The binder covers a surface of an NADPH-dependent FMN reductase-like domain-containing protein from ecological metagenomes. This surface has a hydrophobic patch built around a helix, a neighbouring stretch with accessible backbone and a histidine, and a positively charged rim.

Target sequence: MAKIVIVQGSLNPESKTAVVVEEAEKVLKTRNIEFETLDLRSLKLQFCDGRNLADYNEDMQQAYRILESADAFIFAMPVYCWSMSGVVKNLIDITAGALENKVAGILCNAGGNRSFMSSADLINVLYYESGVMTVHPVVYTSTEDFEDGKLVAQKPLAKIPTMVTALMKQVGGKN

Starting binder, a 65-residue minibinder with two helices: GISQEEYMKLYKVLEARGFPLVRKHADARRSGETTQAEVDAALQELEDFVDDYEIKHLIPKDVAN

Predicted complex (target, then binder):
């Protein structure tokens, strides 16, 4: 049975990215798909400085082991400056070996629609660094998609289960 | 399933066609000579293109339903 690791890539305690992750978790639970959420808010993050994995703290080493255990990923990135957050990139800088030749889906949350397609940076990093294929649709959310802290817009809500279906199909196709 | 190499070829076409629309929307937002309706239309054109391209080329037909 395939295992999914979701990376919640926002450090904001009131993260909208985390709310989008919760919606993806509901889909995985309903479909009885095994998953684990790696929430970067729970880690003592260290910056990549080119050292070997064993020289980082236990949280970074455990993040690597969690990612390595996965058959596929869902990367949830807050959009900062038309790209993934720096902490998501930093996680990849340290843990890229755990991702090698696997598949991923992408969730985004941005302040507005100005950064549509900003997942392109993450798609390219995952492909060229780790051979990770991204499944589509990419789920893009912005402030206007939320009401009272909940994701309510029909379009992104519908895209989440479609992305999960595409992800599980691609994982199965690897065999 | 699609191979990673085949996927990336299809995805790079999405970038090549989509990024000009990203630029078009950004230019409309920054211009003092465009209306908000024109800005909104440029955004809609970008979103429609990406959604349609994903459905047609990047989402398997039996998934896109």
């Amino acid at each position: 049975m395939a295992k999914i690791v979701i990376v919640q890539g926002s450090l904001n305690p009131e993260s909208k990215t985390a709310v989008v992750v919760e919606e993806a978790e509901k889909v995985l639970k309903t479909r009885n798909i095994e998953f684990e959420t790696l929430d970067l808010r729970s880690l003592k993050l260290q910056f990549c400085d080119g050292r070997n994995l064993a020289d980082y703290n236990e949280d970074m080493q455990q993040a690597y082991r969690i990612l390595e255990s996965a058959d596929a990923f869902i990367f949830a990135m807050p959009v900062y400056c038309w790209s993934m957050s720096g902490v998501v990139k930093n996680l990849i800088d340290i843990t890229a070996g755990a991702l090698e030749n696997k598949v991923a889906g992408i969730l985004c949350n941005a302040g507005g629609n100005r950064s549509f397609m900003s997942s392109a940076d993450l798609i390219n990093v995952l492909y060229y660094e780790s051979g990770v294929m991204t499944v589509h649709p990419v789920v893009y959310t912005s402030t206007e998609d939320f009401e009272d802290g909940k994701l309510v817009a029909q379009k992104p809500l519908a895209k989440i289960p479609t992305m999960v279906t595409a992800l599980m199909k691609q994982v199965g196709g690897k065999n | 399933g699609i191979s990673q190499e085949e996927y990336m070829k299809l995805y790079k076409v999405l970038e090549a066609r989509g990024f000009p629309l990203v630029r078009k929307h950004a230019d409309a937002r920054r211009s003092g000579e465009t209306t908000q309706a024109e800005v909104d239309a440029a955004l809609q054109e970008l979103e429609d293109f990406v959604d349609d391209y994903e459905i047609k080329h990047l989402i398997p037909k039996d998934v896109a339903n």

The binder's first helix lies across target Met117, Ala120, Asn124 and Met133, while its second runs from target Phe116 past His136 to Lys169. Residues numbered up to 65 below are the binder's, and all higher numbers are the target's.

Every structure and outcome here comes from prediction, with no affinity measured. Each mutant is made from, and compared with, the baseline, meaning the best design so far.

## Mutant 1: D27E/T35S

D27E/T35S ranks better than the starting design. Neither position 27, in the first helix, nor position 35, in the connecting loop, holds a lasting contact with the target before or after, so contacts do not explain the gain. Both changes join the baseline.

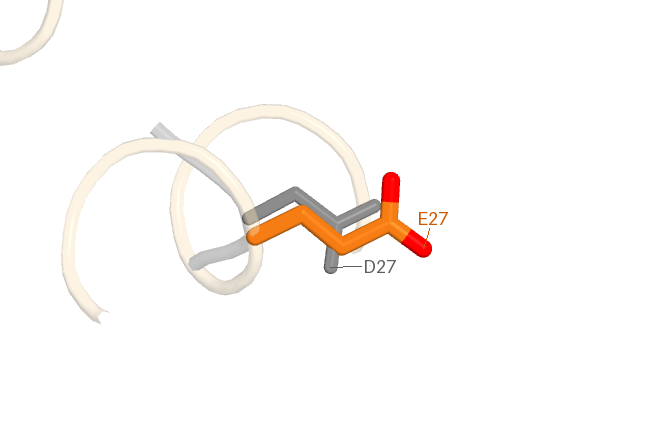
D27E, with the old side chain gray and the new one orange; target residues, blue in these close-ups, are too distant to appear here. In every panel, a dashed line is a polar contact in that particular model; the text goes by what most predictions agree on, which may be fewer bonds.

## Mutant 2: Q4Y/I59H

Q4Y/I59H is a far poorer predicted binder and is dropped. In the baseline, Gln4 hydrogen-bonds to the backbone of target Gly131, and Ile59 rests against His136 and Pro137. A bulky tyrosine or a more polar histidine may fit badly, but the mutant cannot be placed reliably enough to tell.

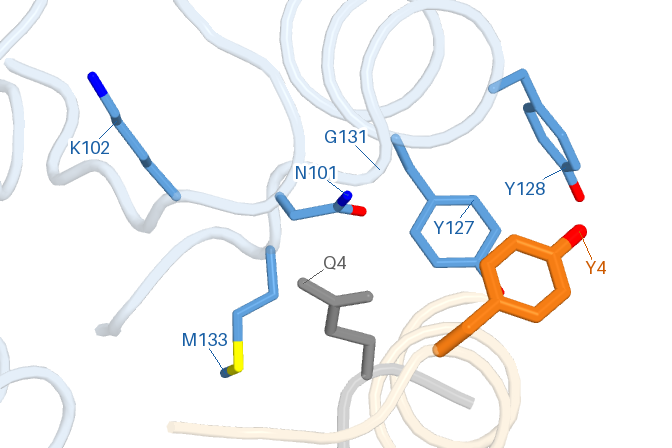
Q4Y laid onto the baseline pose, near target Tyr127, Gly131 and Met133.

## Mutant 3: Q4L/T34S/V63L

Q4L/T34S/V63L ranks far worse, leaving the baseline unchanged. Leucine cannot make Gln4's side-chain hydrogen bond, and it is larger than Val63, which sits against target Thr165 and Ala166. Loop residue Thr34 has no stable contact to lose. With the mutant's binding geometry uncertain, the cause stays open.

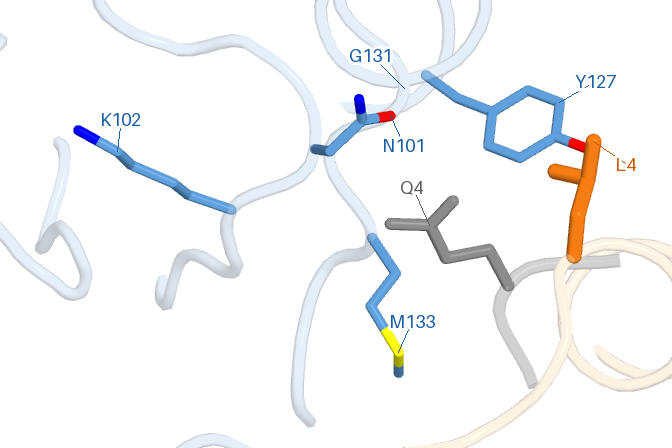
Q4L laid onto the baseline pose, beside target Tyr127, Gly131 and Met133.

## Mutant 4: I2M/D62N

I2M/D62N is predicted to weaken binding greatly and is discarded. Met2 keeps the backbone hydrogen bond to target Gln170 but loses Ile2's packing against Met133. Neutral Asn62 only grazes Lys169, where Asp62 forms a salt bridge. The Met8–Tyr128 contact and Lys12–Asn124 hydrogen bond also go, so both ends of the chain appear to lose their hold.

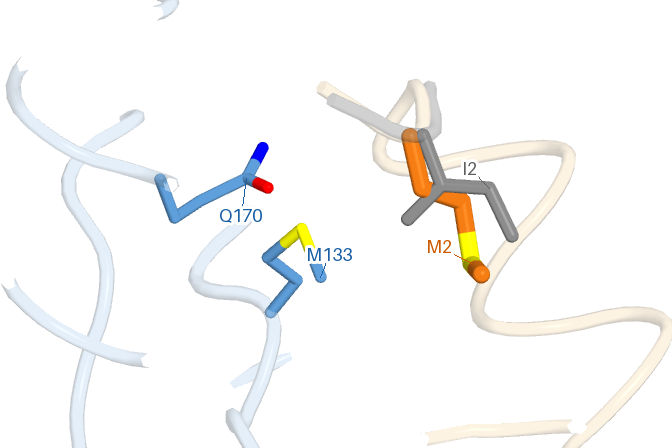
I2M with target Met133 and Gln170.

## Mutant 5: L14F/E15I

L14F/E15I underperforms in silico, and the baseline stands. In the first helix, Phe14 meets target Met117 more fully than leucine does, but Ile15 cannot replace Glu15's hydrogen bond to Asn124. Lys12 loses its bond to Asn124 too, suggesting that the added packing does not repay the lost polar partners.

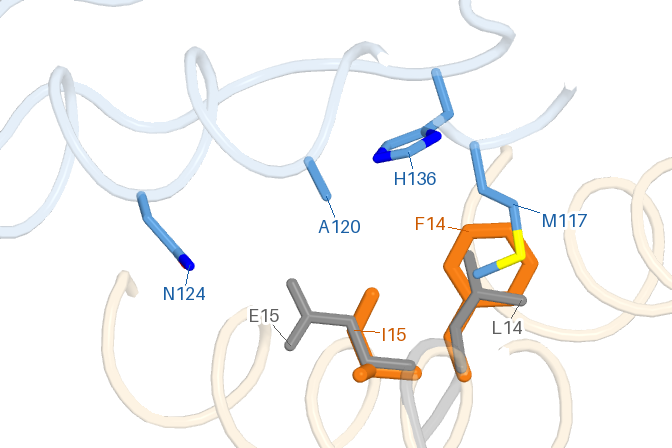
E15I and L14F with target Met117, Ala120, Asn124 and His136.

## Mutant 6: Q4L/I55N/D62L

Q4L/I55N/D62L is predicted to strengthen binding. Leu4 trades a hydrogen bond for broader packing against target Tyr127, Gly131 and Met133. Leu62 gives up the Lys169 salt bridge to lie against Val135, His136 and Gln170, and its backbone hydrogen-bonds to Gln170. Position 55 stays off the interface, while Tyr7 and Glu47 gain hydrogen bonds.

Covering nonpolar surface plausibly outweighs an exposed charge pair, a compensation Asn62 does not offer. No change is isolated, however, and Q4L also occurs in the much poorer mutant 3. All three changes enter the baseline.

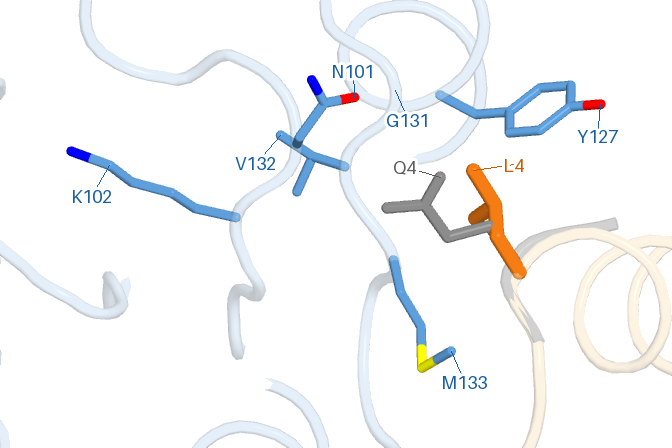
Q4L with target Tyr127, Gly131, Val132 and Met133.

## Mutant 7: S3T/M8L/V22N

S3T/M8L/V22N ranks worse than this new baseline and is set aside. Thr3 and Leu8 keep their predecessors' contacts. Asn22 replaces valine's packing against target Trp82 with a hydrogen bond, which may not repay the cost of burying an amide beside Met117. Ile2 and Tyr7 also lose hydrogen bonds.

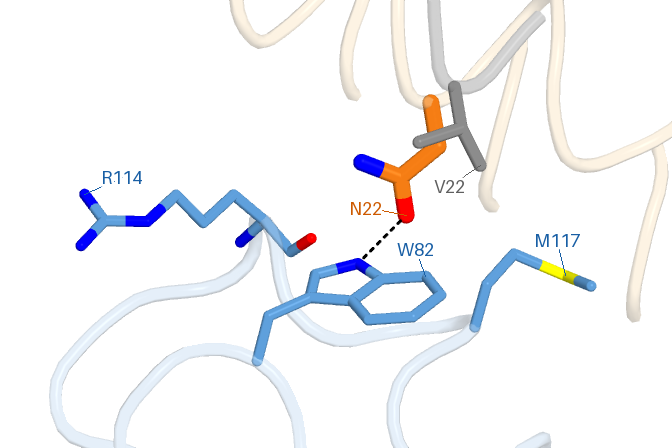
V22N with target Trp82, Arg114 and Met117.

## Mutant 8: S3T/L43Q

S3T/L43Q is predicted to diminish binding sharply and is not kept. Thr3, like serine, only brushes target Met133, while Gln43 in the second helix adds a hydrogen bond to the Asn113 backbone. Losses elsewhere may matter more: Tyr7 lets go of Thr134, and Arg29 no longer leans on Arg114.

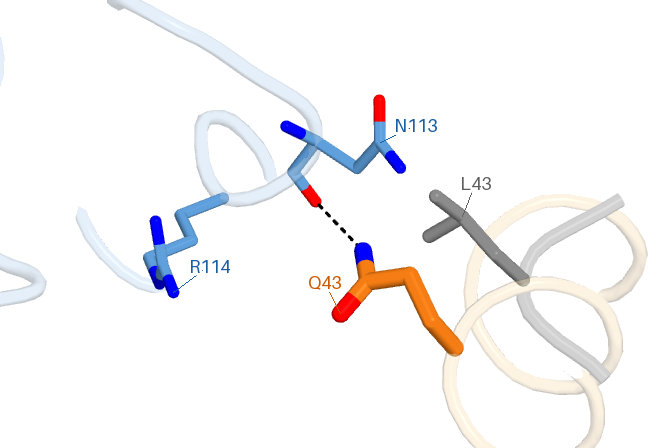
L43Q with target Asn113 and Arg114.

## Mutant 9: V22I/E54R/L62Y

With V22I/E54R/L62Y, the design ranks far worse, so the baseline remains. Glu54 hydrogen-bonds to target His136 and the Val138 backbone, and arginine reverses its charge near Lys159. The other changes enlarge side chains already in contact with the target. Any could be disruptive, but no dependable model of the complex emerges.

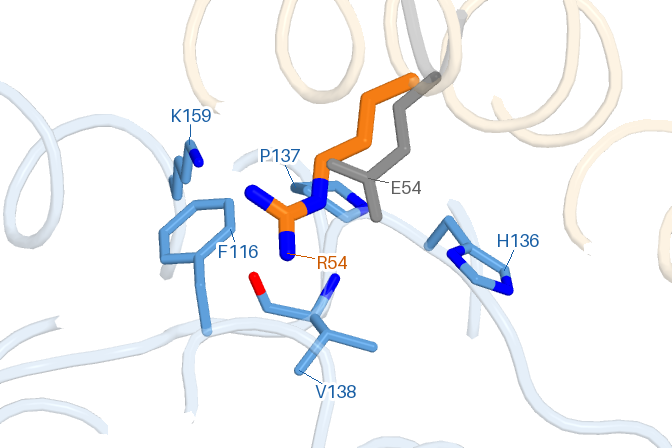
E54R laid onto the baseline pose, near target His136, Val138 and Lys159.

## Mutant 10: E47Q/V50I

E47Q/V50I is a poorer predicted binder and is dropped. Gln47 stays against target Phe116 but lacks Glu47's hydrogen bond to Asn113. Ile50 keeps only Met117, whereas valine also reaches Phe116. The middle of the second helix seems sensitive even to conservative changes.

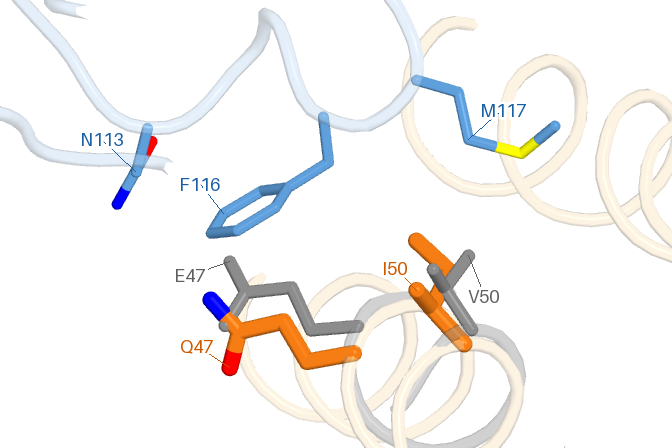
E47Q and V50I with target Asn113, Phe116 and Met117.

## Mutant 11: Y7T/E47W

Y7T/E47W underperforms badly in silico, and neither change is kept. Tyr7 both packs against and hydrogen-bonds to target Thr134 and His136, while the shorter threonine reaches only Met133. Trp47 adds contact with Tyr140 but forfeits the Asn113 hydrogen bond. Losing the tyrosine is a likely cost, though its share is unknown.

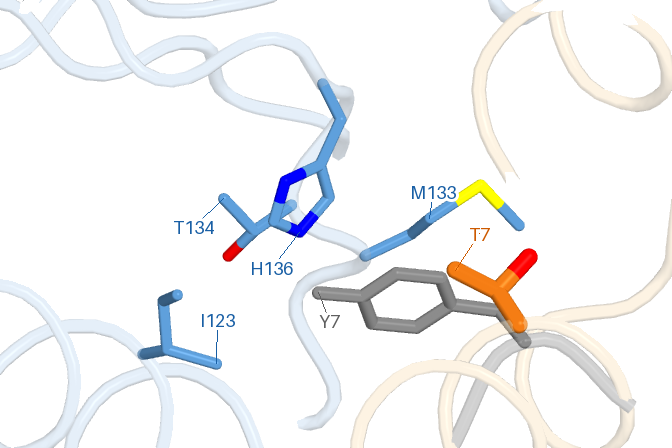
Y7T with target Ile123, Met133, Thr134 and His136.

## Mutant 12: V22L/E47Q/V63P

V22L/E47Q/V63P ranks far worse and is discarded. Leucine adds bulk where Val22 meets target Trp82, glutamine alters Asn113's partner, and proline may distort the helix end facing Thr165 and Ala166. These remain conjectures, because the mutant's placement is unreliable.

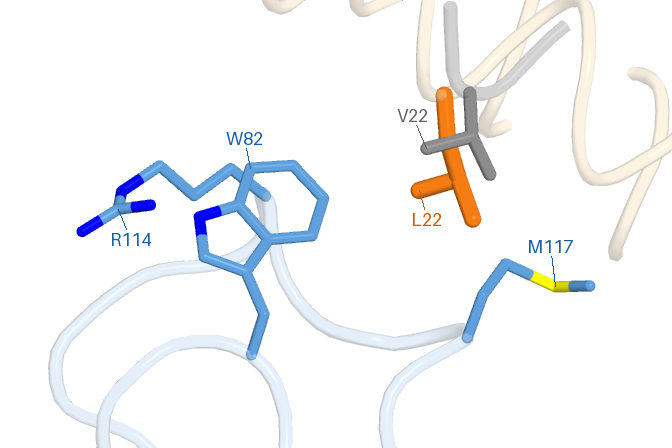
V22L laid onto the baseline pose, with target Trp82, Arg114 and Met117.

## Mutant 13: E15L/R29K/L62Q

E15L/R29K/L62Q is predicted to weaken binding greatly, so the baseline holds. Leu15 and Lys29 fall out of contact, and target Asn124 loses its bonds to positions 12 and 15, as in mutant 5. Gln62 leaves leucine's site by Val135 and His136 for Lys169. A nonpolar residue at a polar site, together with the reverse, probably contributes.

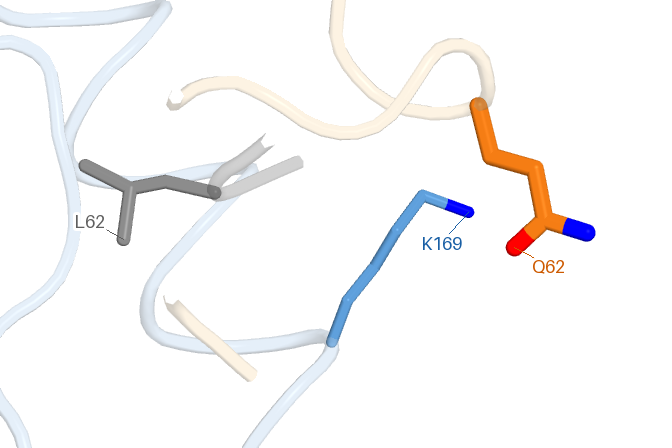
L62Q with target Lys169, the old binder laid onto the new pose.

## Mutant 14: L14Y/L43D/I59L

L14Y/L43D/I59L ranks about level with the baseline and is not adopted. Tyr14 gains packing against target Met117, while Asp43 loses Asn113 and Leu59 keeps Thr162 but leaves His136 and Pro137. Glu47 picks up a salt bridge to Lys155. The gains and losses may roughly cancel.

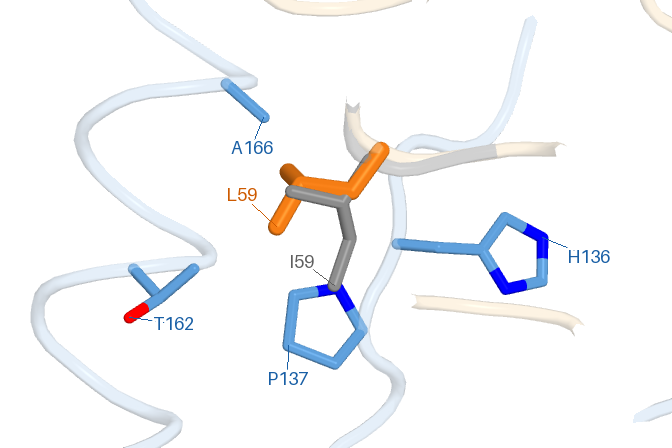
I59L with target His136, Pro137, Thr162 and Ala166.

## Mutant 15: Y11F/R29K/L46V

Y11F/R29K/L46V is predicted to diminish binding and is set aside. Lacking tyrosine's hydroxyl, Phe11 still covers target Ala120 and Ile123 but misses His136. Lys29 leaves Arg114, and position 46 shifts from Met117 to Phe116. Tyr7 also loses its bond to Thr134, hinting at a looser fit around His136.

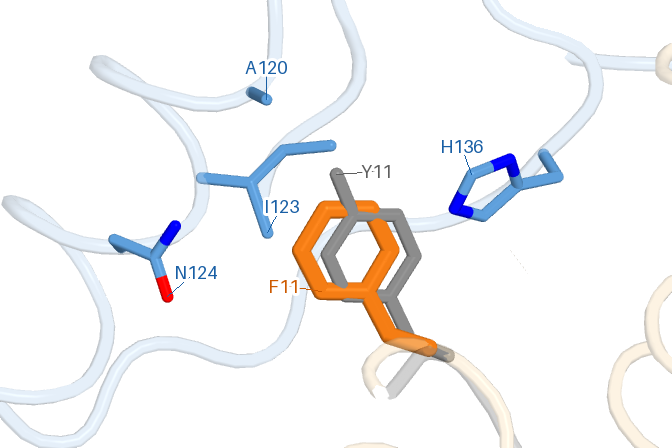
Y11F with target Ala120, Ile123, Asn124 and His136.

## Mutant 16: L46F/E47D

L46F/E47D is a much poorer predicted binder and is dropped. Phe46 reaches target Phe116 as well as Met117, but Val50 loses both, perhaps crowded out by the ring. Asp47, one carbon shorter than glutamate, no longer holds Asn113 or Phe116.

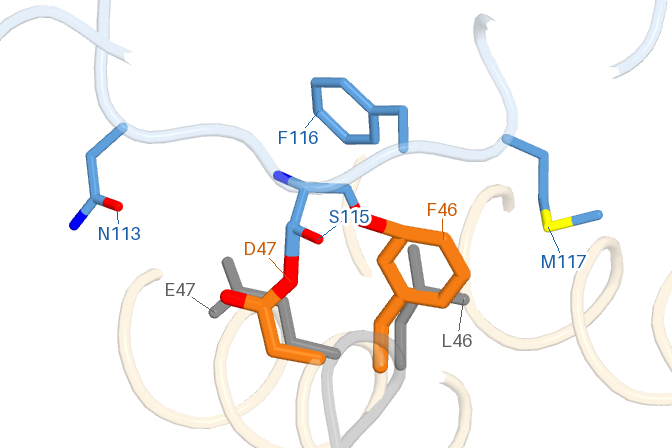
E47D and L46F with target Asn113, Phe116 and Met117.

## Mutant 17: R29K/L46V/V63L

R29K/L46V/V63L leaves predicted binding about unchanged, and the baseline stays. Leu63 keeps valine's contacts with target Thr165 and Ala166, while Glu47 exchanges its Asn113 hydrogen bond for salt bridges to Arg114 and Lys155. Lys29 and Val46 behave as in mutant 15, which points to Y11F as the liability there, unless V63L compensates here.

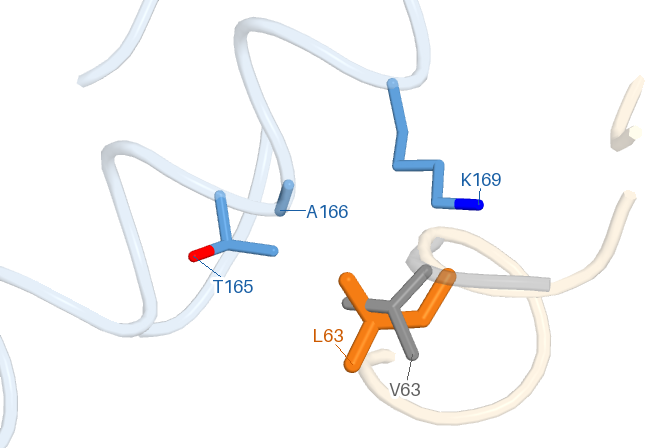
V63L with target Thr165, Ala166 and Lys169.

## Mutant 18: E47Y/E54Q/N65H

E47Y/E54Q/N65H ranks far worse and is not kept. The replaced residues hydrogen-bond to the target: Glu47 to Asn113, Glu54 to His136 and Val138, and terminal Asn65 to Lys169. Removing negative charge near the basic rim may hurt, but there is no trustworthy structure to confirm it.

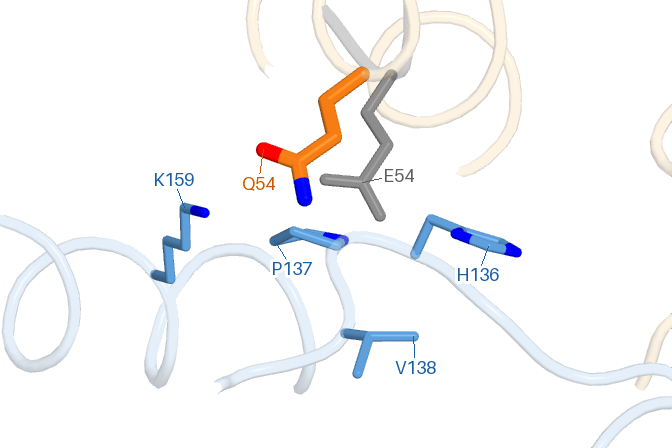
E54Q laid onto the baseline pose, near target His136, Val138 and Lys159.

## What the predictions favor

The best design overall is mutant 6, which carries Q4L/D27E/T35S/I55N/D62L. It ranks far better than the start, and its interface is modelled with confidence.

Final sequence: GISLEEYMKLYKVLEARGFPLVRKHAEARRSGETSQAEVDAALQELEDFVDDYENKHLIPKLVAN

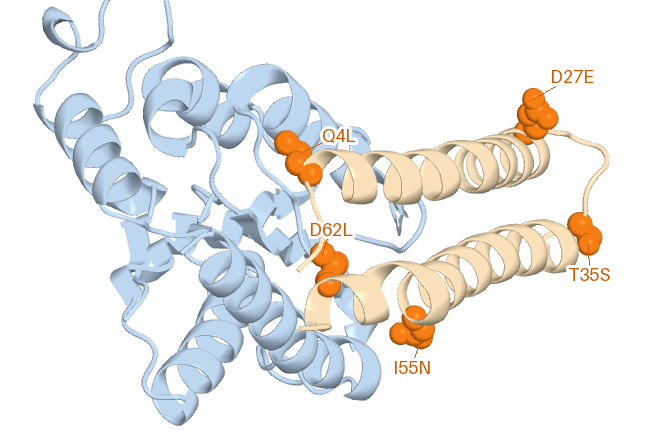
The final complex, with the target pale blue, the binder pale orange and side chains that differ from the start as orange spheres.

Because changes come in groups, preferences at single positions are inferences. The predictions favor nonpolar side chains near both ends of the binder: Ile2 and Leu4 against target Met133, and Leu62 beside Val135 and His136. Phe19, Val22, Leu46 and Val50 cover the patch around target Met117, with compact valines preferred at 22 and 50.

Elsewhere they favor specific polar partners: Tyr7, Tyr11 and Glu54 around target His136, Lys12 and Glu15 at Asn124, Glu47 by Asn113, and Asp51 facing Lys155 and Lys159. Positions 29, 46, 59 and 63 appear to accept similar side chains in some combinations.

The predictions discourage removing either interface tyrosine, making position 15 hydrophobic, replacing the glutamates at 47 and 54, or putting a polar amide at 22 or 62. An added ring or hydrogen bond is best judged together with the contacts it displaces.